The target is a DNA-binding transcriptional regulator of the XRE family from Flavobacteriales, possibly just one domain of it.

Target sequence: MQILRLKEVLAEKNIKSKKLAELVSVTEASISNLVKGDSLPRKDLLIAIAKALDVDVRDLFISTKESVSERIFIQNEDGSFKPIGEIEVRH

The binder is a nanobody of 115 residues, starting from: QLQLVESGGGLVQAGGSMRLSCAASRNVIDYLMGWHRQAPGKQRELVAHILDTFTNYADSVKGRFTISRDNTKNTVYLQMNSLKVEDTAVYYCAAYDFGRDEEYWGQGTQVTVSS

The site on the target is largely helical and rich in charged residues. It runs from K7 to K18, through a loop at N14 to K16, and also includes E28, S32, V35 and K36. Numbering is sequential along each chain and follows no antibody scheme. Every structure and binding verdict here comes from computation, not measurement. Each variant edits the nanobody and is compared with the working design, the best so far.

Problem: How does F54L+Y96H, in CDR2 and CDR3, fare against the starting design?

Solution: It is predicted to fare far worse. Originally, F54 lies against target A11 and E12, while Y96 rests on target K16 and hydrogen-bonds to the backbone of S17. The variant has no reliable pose, and this comparison cannot divide the blame between the edits.

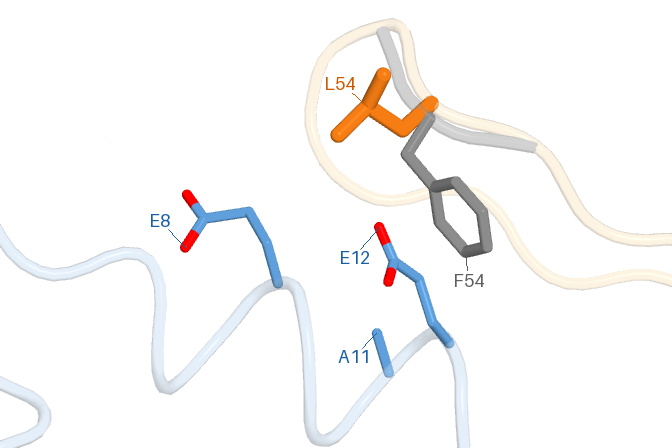
F54L overlaid on the earlier pose, with the old side chain gray, the new one orange and target E8, A11 and E12 blue. The close-ups each come from a single predicted structure, whose polar contacts are dashed; only those that persist from model to model count as bonds in the text.

Problem: Would dropping G99P, in CDR3, mean missing a better binder?

Solution: Yes, predicted binding improves, and this becomes the working design. Proline keeps glycine's backbone hydrogen bond to target S32 and adds packing against V35 and K36. Its ring may also steady the loop.

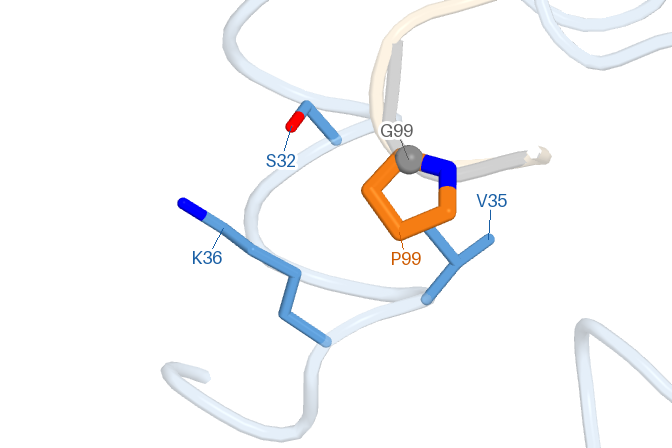
G99P beside target S32, V35 and K36.

Problem: Does D30Y, in CDR1, compromise recognition of the target?

Solution: Yes, modelled recognition suffers. Aspartate and tyrosine both only graze target K7, so the contacts do not explain the decline. Losing a negative charge near that lysine may matter.

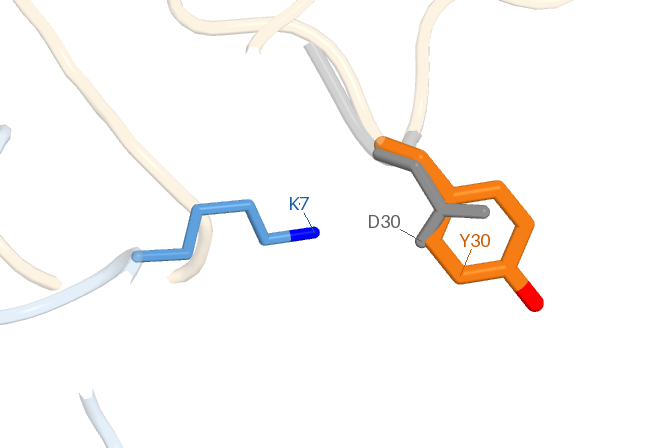
D30Y near target K7.

Problem: How does Y96F compare with the working design?

Solution: Its predicted binding is far weaker, and no dependable pose emerges. Phenylalanine retains the ring that rests on target K16 but lacks the hydroxyl that bonds to the S17 backbone. That small difference suggests the hydrogen bond is an anchor.

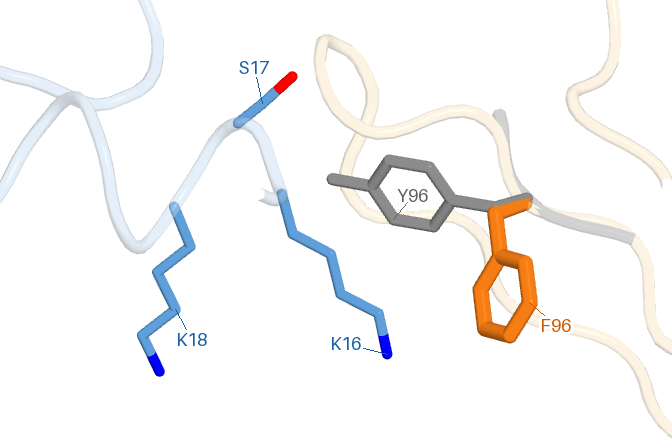
Y96F placed on the earlier pose, with target K16, S17 and K18.

Problem: Suppose we discard F54H. Do we lose a better binder?

Solution: No, computed binding falls sharply. Phenylalanine covers target A11 and E12, whereas the histidine variant cannot be placed with confidence. A more polar ring probably suits alanine's methyl group and glutamate's carbon stem less well.

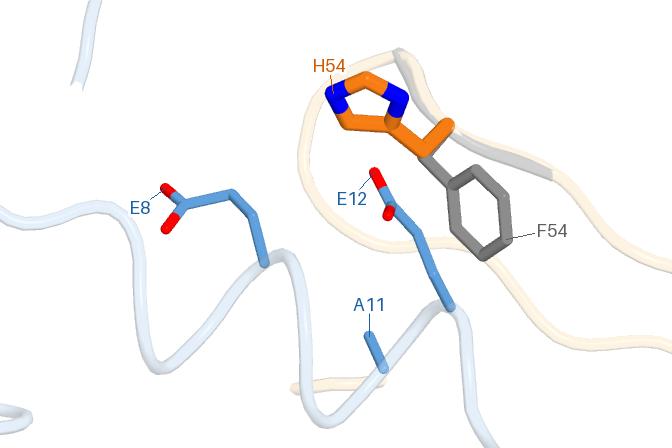
F54H superimposed on the earlier pose, with target E8, A11 and E12.

Problem: Does L51W, in CDR2, impair recognition?

Solution: Yes, severely, according to the prediction. Leucine fits against K7, E8 and A11 on the target helix. Tryptophan may be too bulky for that spot, though there is no trustworthy pose to confirm it.

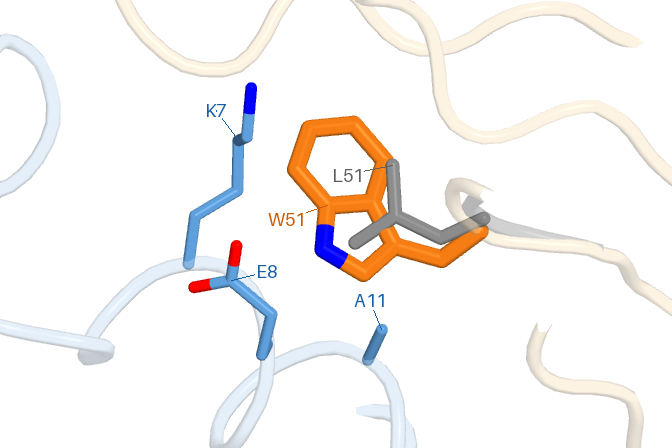
L51W overlaid on the earlier pose, with target K7, E8 and A11.

Problem: How does H49V, also in CDR2, fare?

Solution: It is predicted to fare far worse. Histidine hydrogen-bonds to the backbone of target A11 and touches N14. The variant's placement is uncertain, but valine's side chain cannot form such a bond, a plausible reason for the loss.

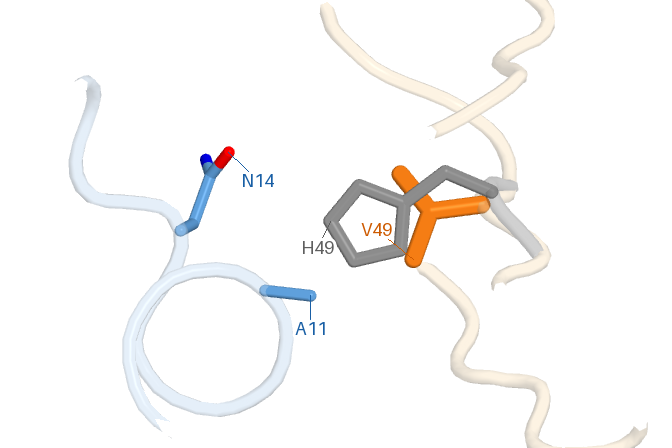
H49V set on the earlier pose, with target A11 and N14.

Problem: Would leaving out D30Y+P99Y cost us a better binder?

Solution: No, expected binding drops steeply. Position 30 still only brushes target K7, and Y99, like proline, bonds through its backbone to target S32 and meets V35 and K36. These contacts leave the drop unexplained. Since D30Y alone does less harm, P99Y probably adds to the damage, perhaps by loosening the loop.

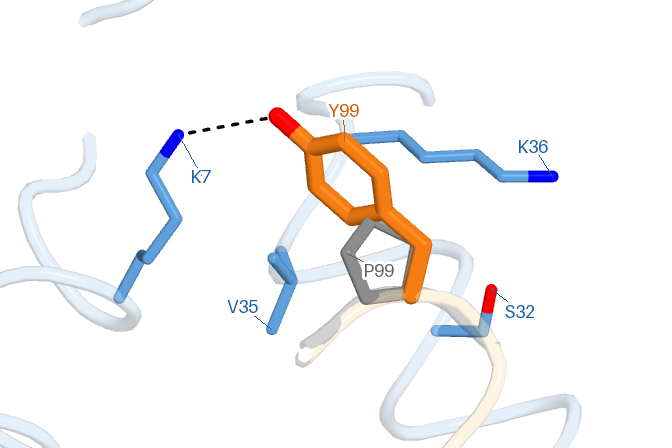
P99Y with target K7, S32, V35 and K36.

Problem: Does D101G, in CDR3, compromise recognition?

Solution: Yes, predicted recognition is much poorer, with no convincing pose. Aspartate sits near the like charge of target E28, but it also packs against K18 and hydrogen-bonds to that residue's backbone. Those contacts apparently outweigh any repulsion, and glycine may also make the loop too flexible.

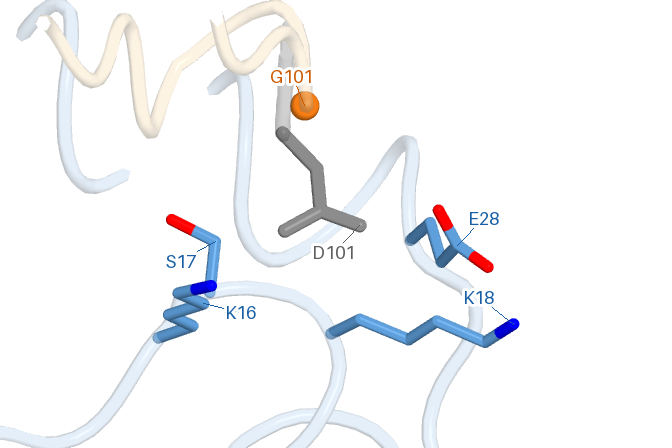
D101G placed on the earlier pose, with target K16, S17, K18 and E28.

Problem: How does Y96W measure up to the working design?

Solution: It falls far short in predicted binding, and its pose is unreliable. Tryptophan can donate a hydrogen bond, but its larger ring system probably cannot rest on target K16 and reach the S17 backbone as tyrosine does.

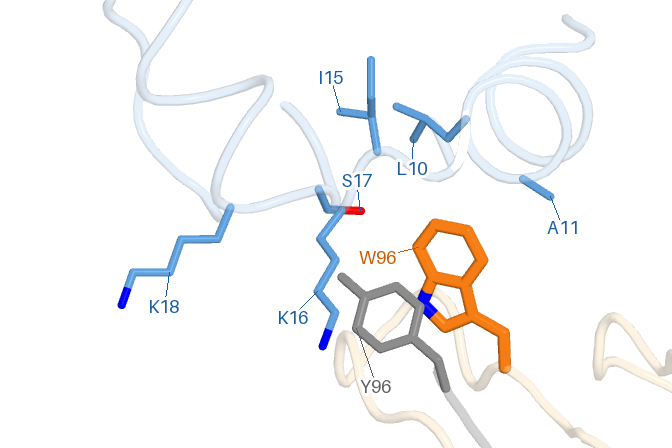
Y96W among target L10, A11, I15, K16, S17 and K18.

Problem: If we set aside F98W, in CDR3, do we miss a better binder?

Solution: No, modelled binding declines greatly. Phenylalanine nestles among target K7, L10, A11 and V35 while its backbone bonds to S17. The tryptophan variant finds no clear placement, suggesting that this largely hydrophobic patch has little spare room.

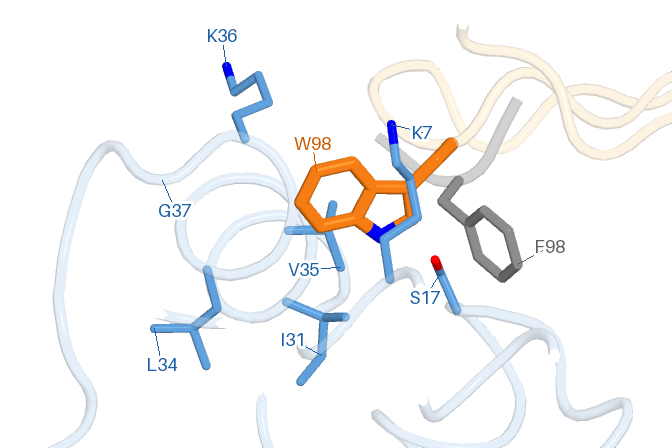
F98W overlaid on the earlier pose, with target residues including K7, S17, I31 and V35.

Problem: Does Y96P disturb recognition?

Solution: Yes, computed recognition is far worse, and the bound arrangement is uncertain. Proline offers neither tyrosine's aromatic face for target K16 nor its hydroxyl for S17, and it may distort the backbone here.

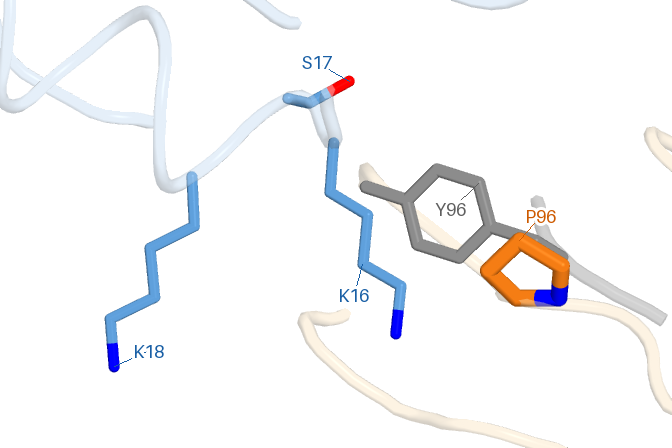
Y96P superimposed on the earlier pose, with target K16, S17 and K18.

Problem: How does F54L+E103D, in CDR2 and CDR3, fare?

Solution: It is predicted to fare better, and both edits join G99P in the working design. Position 54 shifts from target A11 and E12 to E8 and E12, while the shorter acid at 103 keeps the salt bridge to target K16. Neither edit is tested alone, so neither earns the credit. Still, leucine is tolerated here, which points toward Y96H as the trouble in F54L+Y96H.

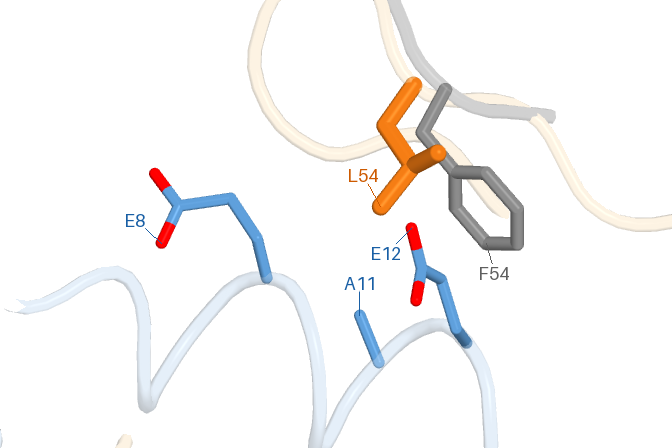
F54L beside target E8, A11 and E12.

Problem: Would passing over H49N mean missing a better binder?

Solution: Yes, it is expected to bind better, so it enters the working design. Asparagine preserves the hydrogen bond to the target A11 backbone, though positions 49 and 51 both stop packing against A11. Elsewhere, binder L46 now meets target N14, binder N56 meets target E12, and binder D101 regains its bond to the target K18 backbone. A smaller donor may let its neighbours settle more closely.

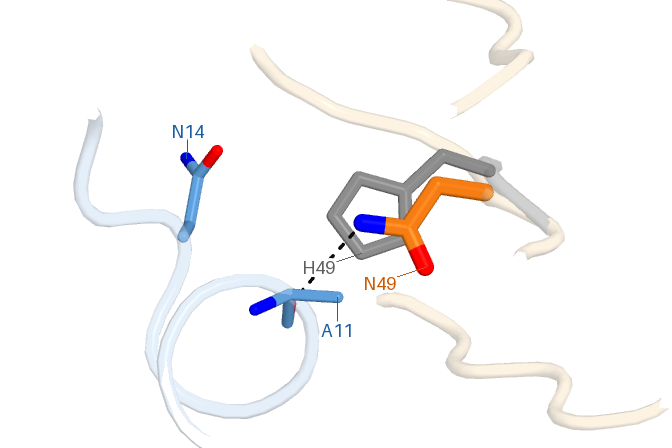
H49N with target A11 and N14.

Problem: Does N56H, in CDR2, compromise recognition?

Solution: Yes, predicted recognition weakens. Histidine keeps asparagine's contact with target E12 and adds A11, but binder N49 loses its hydrogen bond to the A11 backbone. The extra packing seems a poor exchange for that bond.

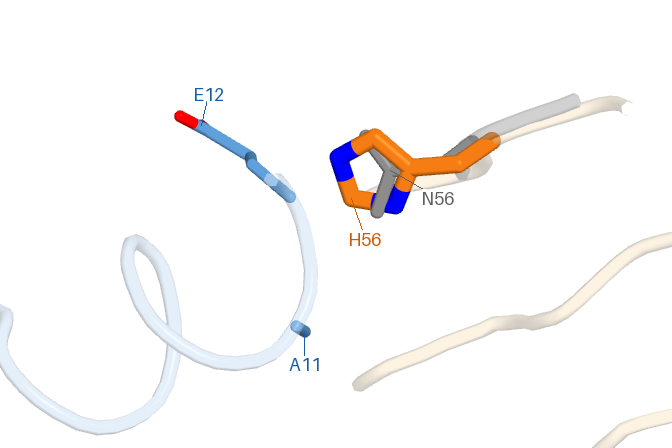
N56H beside target A11 and E12.

Problem: How does Y96D compare with the working design?

Solution: It fares far worse in the prediction. Aspartate forms a salt bridge with target K16 in place of tyrosine's packing there and its bond to S17. Binder L51 regains target A11, but F98 loses target V35 and P99 loses its bond to target S32. A charge pair apparently cannot seat CDR3 as tyrosine does.

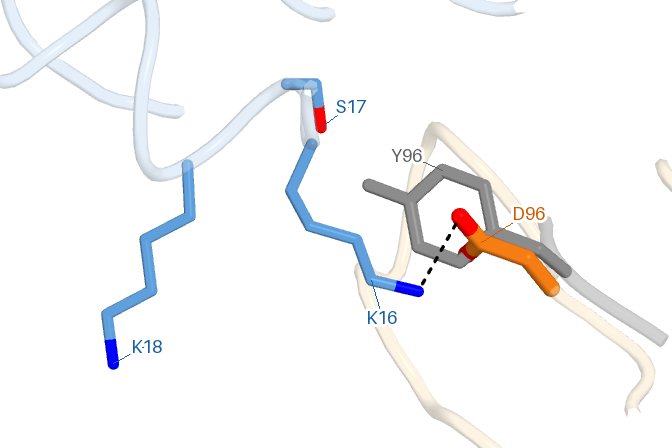
Y96D with target K16, S17 and K18.

The best design of the series carries H49N+F54L+G99P+E103D. It is predicted to bind far better than the start, and its interface is modelled with confidence.

Final sequence: QLQLVESGGGLVQAGGSMRLSCAASRNVIDYLMGWHRQAPGKQRELVANILDTLTNYADSVKGRFTISRDNTKNTVYLQMNSLKVEDTAVYYCAAYDFPRDEDYWGQGTQVTVSS

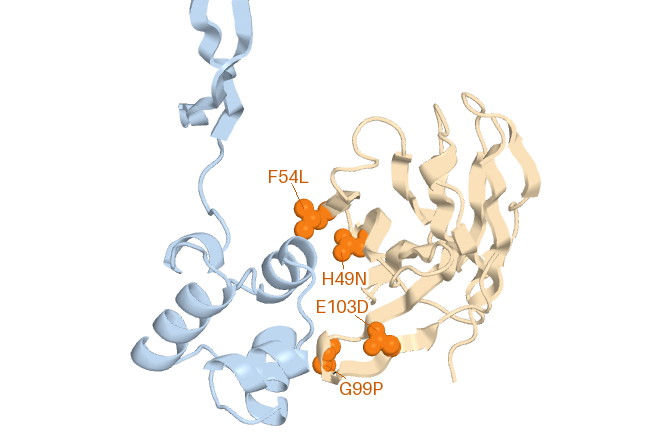
The whole final complex, with the target pale blue, the binder pale orange and the side chains that differ from the start as orange spheres.

What, then, does this target want from a binder? In CDR3, the predictions favor tyrosine at 96, with its ring on target K16 and its hydroxyl at the S17 backbone, and phenylalanine at 98, against target K7, L10, A11 and V35. They favor proline at 99 beside target V35 and K36, and aspartate at 101 against target K18 despite nearby E28. Either acid at 103 pairs with target K16.

In CDR2, they favor a compact hydrogen-bond donor at 49 for the target A11 backbone, leucine at 51 and a nonpolar side chain at 54 along the target helix, and asparagine at 56 beside target E12. In CDR1, they prefer aspartate to tyrosine at 30.

The predictions argue against tryptophan at 51 or 98, histidine at 54 or 56, valine at 49, glycine at 101, and every replacement tried for Y96. Charged as this site is, they chiefly reward side chains that fit closely and preserve the hydrogen bonds to the target's backbone.